Nanobody mutations against an Enterococcus pyridoxamine 5'-phosphate oxidase-like protein

The surface this nanobody covered combined hydrophobic strand residues, a largely polar helical stretch and a loop with charged residues in and beside it. It belonged to a pyridoxamine 5'-phosphate oxidase-like domain-containing protein from Enterococcus. All structures were predicted, and each verdict on binding came from scoring their interfaces, not from measurement.

Target sequence: MTTVEAFKKIMDEQTEIALATSVEGVPNVRIVSFFYDELKKCLFFSTFRGNEKIIEFQKNSNVAFTTIPTENTNHVRVHYAQVKKSECTVYDVAEQWIKKIPSYEENIKQAGAMLELYEIHFTEAIVILGMSSRQTIQL

Starting nanobody: QLQLVESGGGLVQAGGSLRLSCTASGSSYRMGWFRQGPGKEREFVAVIMLDDGSTYYVDSVKGRFTISRDNAKNTLYLQMNSLKSEDTAVYYCAASTTVEFFFQYWGKGTRVTVSS

This is the structural model for those sequences.
Amino acid sequence: MTTVEAFKKIMDEQTEIALATSVEGVPNVRIVSFFYDELKKCLFFSTFRGNEKIIEFQKNSNVAFTTIPTENTNHVRVHYAQVKKSECTVYDVAEQWIKKIPSYEENIKQAGAMLELYEIHFTEAIVILGMSSRQTIQL
Amino acid sequence: QLQLVESGGGLVQAGGSLRLSCTASGSSYRMGWFRQGPGKEREFVAVIMLDDGSTYYVDSVKGRFTISRDNAKNTLYLQMNSLKSEDTAVYYCAASTTVEFFFQYWGKGTRVTVSS
Repeated sequence: MTTVEAFKKIMDEQTEIALATSVEGVPNVRIVSFFYDELKKCLFFSTFRGNEKIIEFQKNSNVAFTTIPTENTNHVRVHYAQVKKSECTVYDVAEQWIKKIPSYEENIKQAGAMLELYEIHFTEAIVILGMSSRQTIQL
Repeated sequence: QLQLVESGGGLVQAGGSLRLSCTASGSSYRMGWFRQGPGKEREFVAVIMLDDGSTYYVDSVKGRFTISRDNAKNTLYLQMNSLKSEDTAVYYCAASTTVEFFFQYWGKGTRVTVSS
């Protein structure tokens, strides 16, 4: 399995990231659910309108993240990424959300009108496969 | 399985106040209130994130309703002020124990009737 294939597998199978922000050198971090769009080469997540992290993004769009492994130690880290508000709504991408995370159908039904969709763009990722492999890919 | 029990509903005149309570049988990540008015779909009212205490409200209740939580009692509150007839509904407490699910556990509801 190539490093790119491993990247795609991790991004397809893992459902959460720890998303780091920084405002004037002060870091913050939280867990969000996500899906990765191979065609757009970006990660999507949603958050409640008016959430504190949105204010942080507006002040500093530079972010970093790690995916959160569940069964092994395989994960993806991205140090240099940009976050922006999507022109799409959660409804526009609902099919992709639900395919990856079936429970997101109910989330959208319950609170979709209160959610905003965000994109994380990056060109470089670090793929970590257990204890023995750490390789950087260009996207 | 998380259990949620609401209380505090009743009859109140327009302009009045009520405080709803919801006691949870265990820890949760997120708690909120929904309501279902006569002949309507269940709708979101408010949510509190238990990790950082942030709160979010549907526009129709902003400035009138306040969601809060007493962590020691595992109890969620909804303080409803300046009540209007359109606030008449069954109010449901909801919670989740994960980031993935917004609301996976539901109470049976408590009825609020606002008379003119």

Numbering runs sequentially along each chain, not by an antibody scheme. Target residues are marked as such, and all others belong to the nanobody. Each mutant was compared with the working design, meaning the best so far.

1. With asparagine in place of Phe101, the mutant scored below the starting design. The phenyl ring had rested against target Ser103. The mutant could not be placed reliably on the target, so its contacts were uncertain, but a small amide was probably a poor substitute for that flat packing surface.

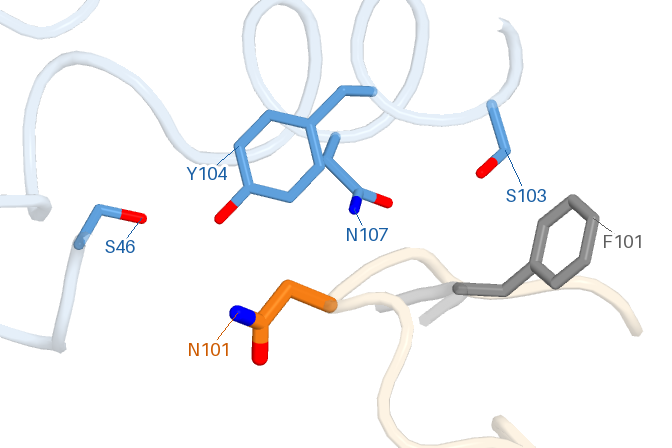
Asparagine (orange) in place of Phe101 (gray), overlaid on the earlier pose, with target Ser46, Ser103, Tyr104 and Asn107 in blue. The close-ups each come from a single predicted structure, whose polar contacts are dashed; the discussion ignores those that don't recur across predictions.

2. Glycine in place of Ser54 raised predicted affinity, and this became the working design. Neither residue made steady contact with the target, so the contacts did not explain the gain. Glycine allows backbone angles that other residues disfavor, which may have suited this loop.

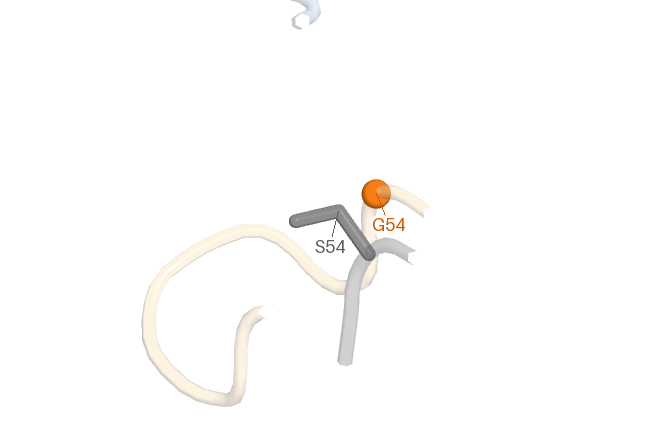
Glycine in place of Ser54, with no target residue close enough to show.

3. Predicted affinity fell sharply with glycine in place of Phe102. The ring had nestled among target Phe48, Tyr104, Asn107, Ala111 and Leu115, whereas glycine kept only the backbone hydrogen bond to target Asn107. Neighboring Phe101 picked up target Phe48 and Leu115, but that apparently could not make up for the missing side chain.

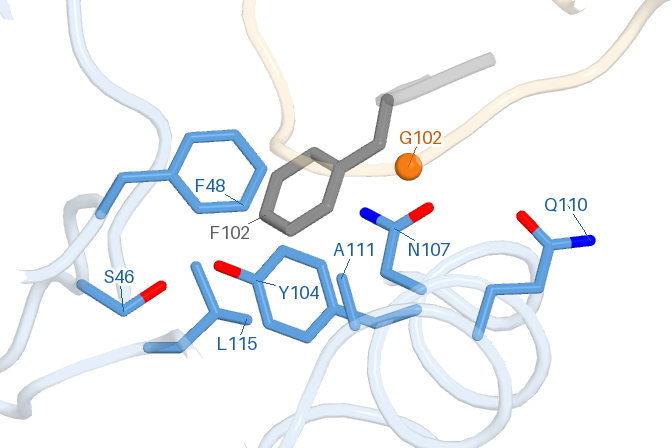
Glycine in place of Phe102, among target Phe48, Tyr104, Asn107, Ala111 and Leu115.

4. Serine in place of Phe103 scored below the working design. Phenylalanine had lain against target Gln110 and made a backbone hydrogen bond to it. Serine still hydrogen-bonded there but lost the packing, and Phe44 came away from target Phe48, suggesting that the ring also steadied the surrounding interface.

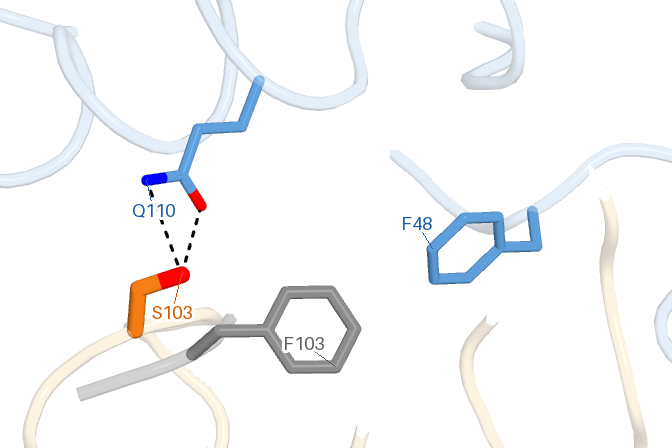
Serine in place of Phe103, with target Phe48 and Gln110.

5. Valine in place of Arg30 lowered predicted affinity. Arginine had only grazed target Phe48, and valine made no lasting contact. The cost may have been indirect, since Phe44 lost its packing against target Phe48 and Val99 parted from target Val32.

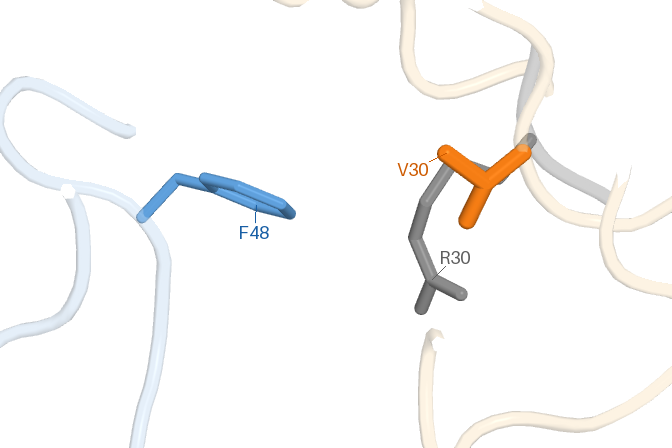
Valine in place of Arg30, near target Phe48.

6. A mutant pairing valine in place of Arg30 with glutamine in place of Tyr56 scored below the working design. Tyrosine had covered target Phe48 and Arg49. In a shifted pose, glutamine hydrogen-bonded to the backbone of target Arg49 and touched that residue and target Met114, while Val30 again lacked a steady partner. Valine alone had already cost predicted affinity, so glutamine's share was unclear.

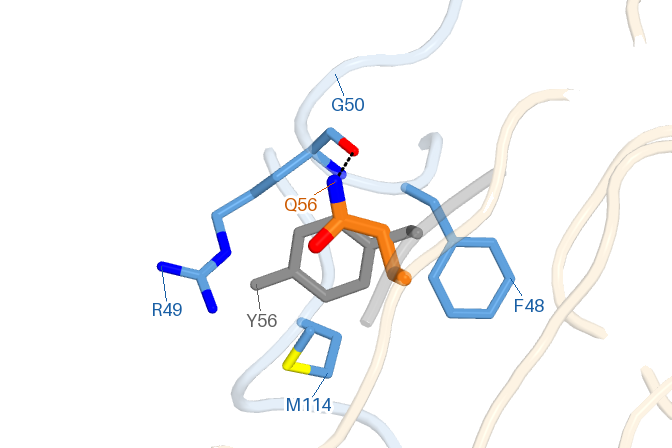
Glutamine in place of Tyr56, with target Phe48, Arg49, Gly50 and Met114.

7. With lysine in place of Tyr29, predicted affinity fell. Tyrosine had just brushed target Ile31, and lysine held no steady contact. Val99 also lost target Val32, and Glu100 lost target Ile101, so the ring may have supported their loop in a way flexible lysine could not.

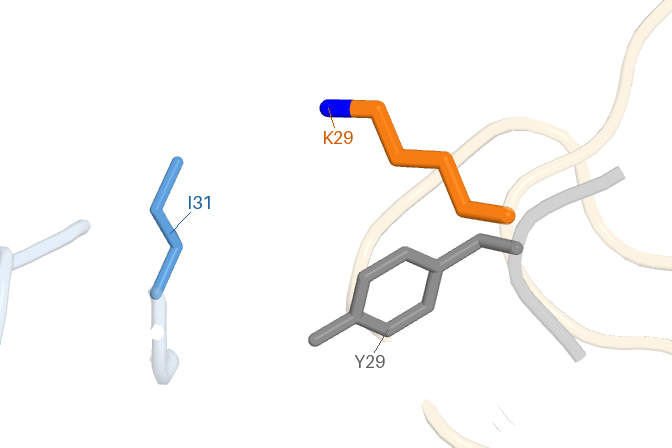
Lysine in place of Tyr29, near target Ile31.

8. Arginine in place of Glu100 scored about level with the working design and was not kept. It traded a hydrogen bond to target Ser103 for one to target Thr15, while retaining the packing on target Ile101 and the backbone bond to target Asn107. A backbone bond can survive a charge reversal, which may explain the tolerance.

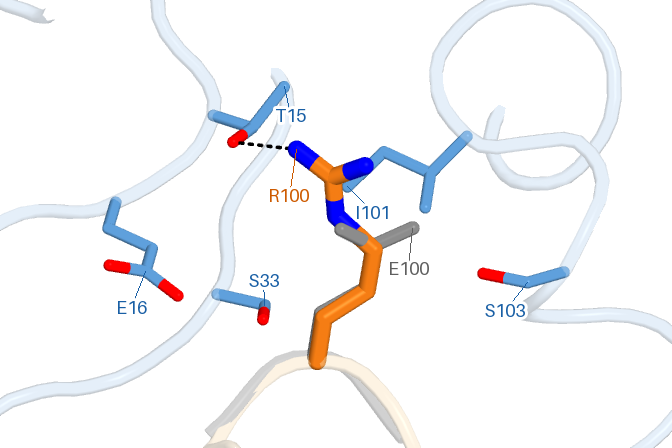
Arginine in place of Glu100, with target Thr15, Glu16, Ile101 and Ser103.

9. Valine in place of Phe102 brought predicted affinity down. It kept the backbone bond and packing with target Asn107 but no longer reached target Phe48, Tyr104, Ala111 or Leu115. Hydrophobic character alone seemed insufficient, because the short, branched side chain could not span the pocket.

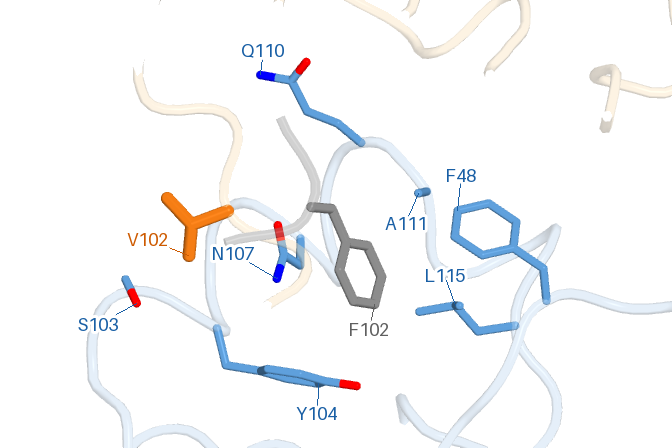
Valine in place of Phe102, among target Phe48, Tyr104, Asn107, Ala111 and Leu115.

10. Leucine in place of Asp51, together with phenylalanine in place of Tyr56, scored far below the working design. Asp51 had made glancing contact with target Arg30, and Tyr56 had rested on target Phe48 and Arg49. No dependable binding pose emerged. Both mutations removed polar groups, a carboxylate and a hydroxyl, and their effects could not be separated.

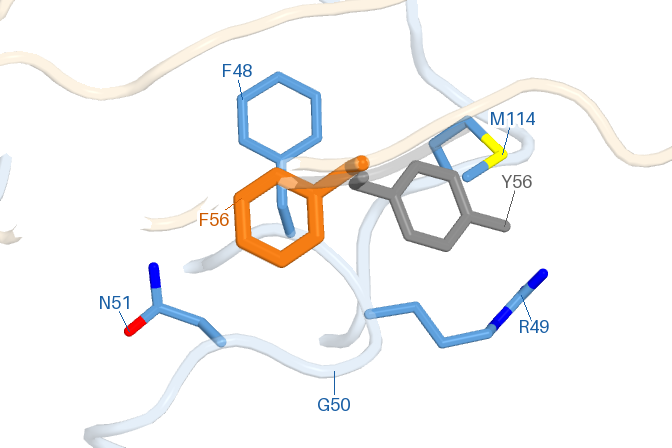
Phenylalanine in place of Tyr56, with target Phe48, Arg49, Gly50 and Asn51.

11. Arginine in place of Val99 and phenylalanine in place of Glu100 left predicted affinity about unchanged, and neither was retained. Arg99 exchanged valine's packing on target Ile31 and Val32 for a salt bridge to target Glu16. Phe100 left target Ile101 and Ser103 for that same glutamate, keeping the backbone bond to target Asn107. Gains and losses may have balanced.

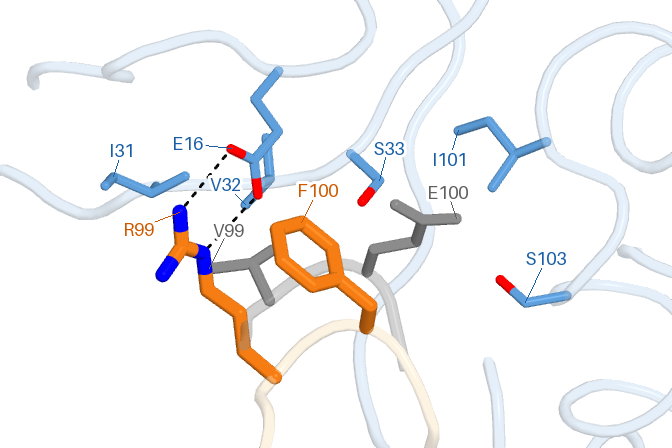
Arginine in place of Val99 and phenylalanine in place of Glu100, with target Glu16, Ile31, Val32 and Ile101.

12. With glutamate in place of Met49 and histidine in place of Phe101, predicted affinity rose, and both entered the working design. Each kept its predecessor's packing partner, target Phe48 and Ser103 respectively. Nearby, Asp51 gained a hydrogen bond to target Asn51 and a salt bridge to target Lys53. Asp52 swapped a like-charge approach to target Glu52 for a hydrogen bond to its backbone. This improved polar pairing plausibly helped, though neither mutation could be credited alone.

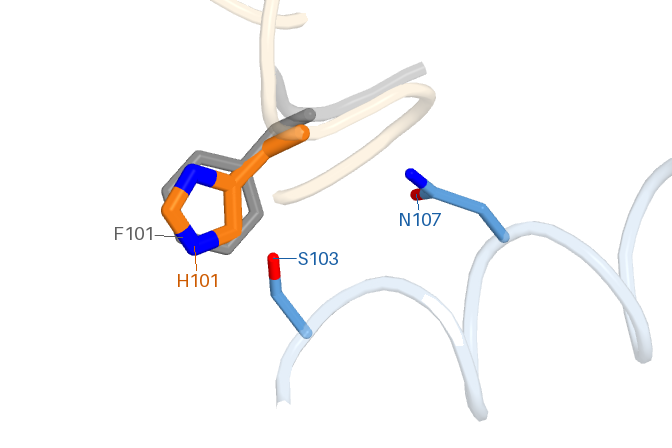
Histidine in place of Phe101, with target Ser103 and Asn107.

13. Glycine in place of Ser96 scored above the working design and was carried forward. Neither residue engaged the target steadily, but contacts further along the loop changed. Glu100 gained a hydrogen bond to target Thr15 while nearing the like charge of target Glu16, and Phe103 lost its backbone bond to target Gln110. These mixed changes gave no clear explanation, although glycine may have eased backbone strain.

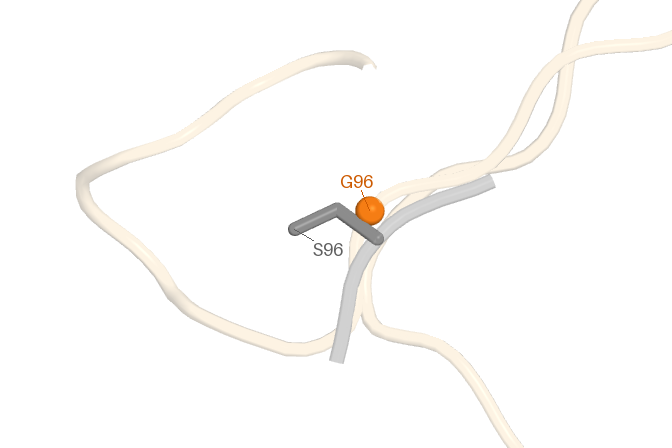
Glycine in place of Ser96, with no target residue close enough to show.

14. Predicted affinity fell with serine in place of His101. Histidine had both leaned on target Ser103 and hydrogen-bonded to target Glu106, whereas serine offered only a hydrogen bond to target Ser103. Even with a new salt bridge from Asp59 to target Arg49, the small polar residue seemed a poor trade for a ring.

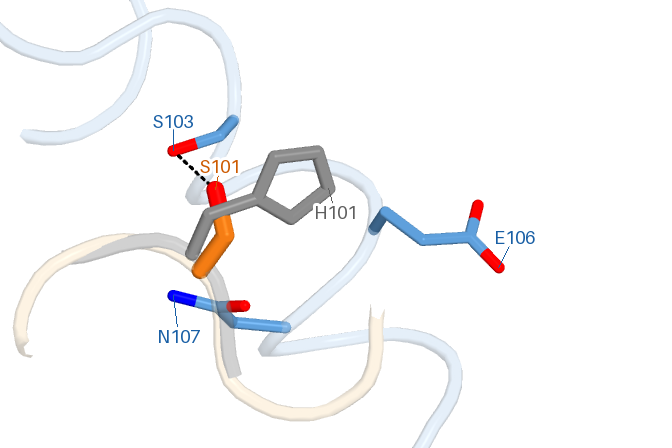
Serine in place of His101, with target Ser103, Glu106 and Asn107.

15. Asparagine in place of Val99 plus leucine in place of Phe103 scored far below the working design. Asn99 hydrogen-bonded to target Glu16 but gave up target Ile31 and Val32. Leu103 made a backbone bond to target Gln110, where phenylalanine had by now only skimmed the helix. Tyr56 also lost target Arg49 and Gly50. Reduced packing was a plausible cause, but either mutation could have been responsible.

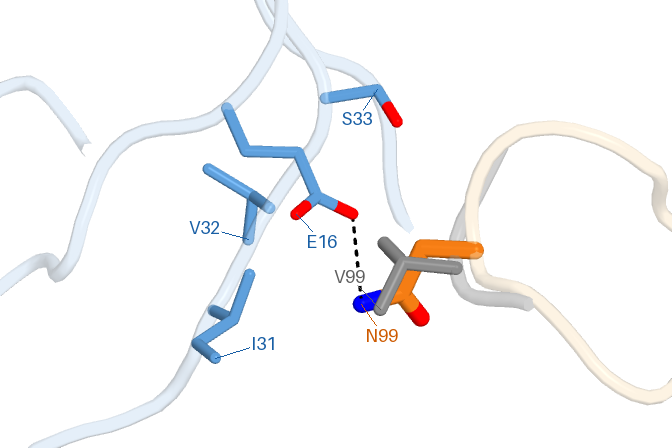
Asparagine in place of Val99, with target Glu16, Ile31, Val32 and Ser33.

16. With asparagine in place of Phe103, predicted affinity fell steeply. Asparagine packed against and hydrogen-bonded to target Gln110, which the ring had touched only lightly, so local contacts did not explain the fall. Phe102 lost target Tyr104 and Glu100 lost its backbone bond to target Ser103, suggesting that Phe103 had helped position the loop.

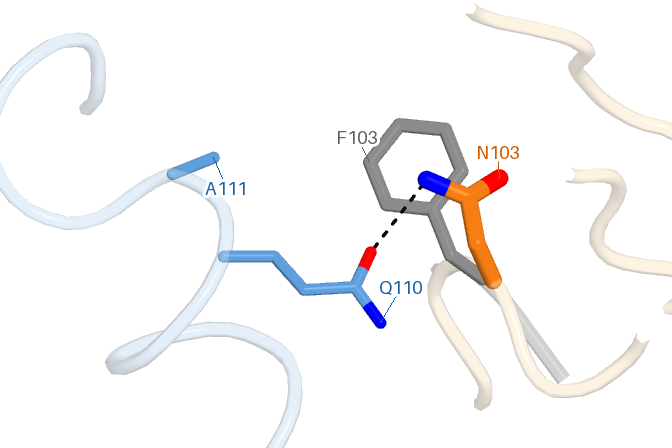
Asparagine in place of Phe103, with target Gln110 and Ala111.

The best design overall was mutant 13, which scored far above the start and had a confidently predicted interface. It carried glutamate in place of Met49, glycine in place of both Ser54 and Ser96, and histidine in place of Phe101.

Final nanobody: QLQLVESGGGLVQAGGSLRLSCTASGSSYRMGWFRQGPGKEREFVAVIELDDGGTYYVDSVKGRFTISRDNAKNTLYLQMNSLKSEDTAVYYCAAGTTVEHFFQYWGKGTRVTVSS

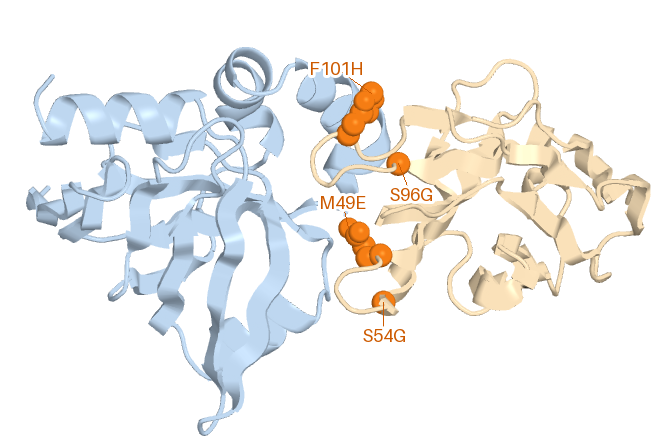
The final complex, with the target pale blue, the nanobody pale orange and side chains differing from the start as orange spheres.

Against this target, the predictions favored an aromatic core. Phe102 reached target Phe48, Tyr104 and Leu115, while Phe44, Val47 and Tyr56 also gathered around target Phe48. They preferred phenylalanine at 103, even when its direct contact was light, and a ring at 101 against target Ser103, with histidine also reaching target Glu106.

Around that core, the top-scoring design had backbone bonds from positions 100 and 102 to target Asn107, Val99 on target Ile31 and Val32, and Asp51 and Asp52 meeting target Asn51 through Lys53. Glycine was favored over serine at 54 and 96, and position 100 accepted either charge. The predictions argued against shrinking the rings at 101 to 103, trading their bulk for hydrogen bonds, or assuming that lightly contacting residues such as Tyr29 and Arg30 were free to change.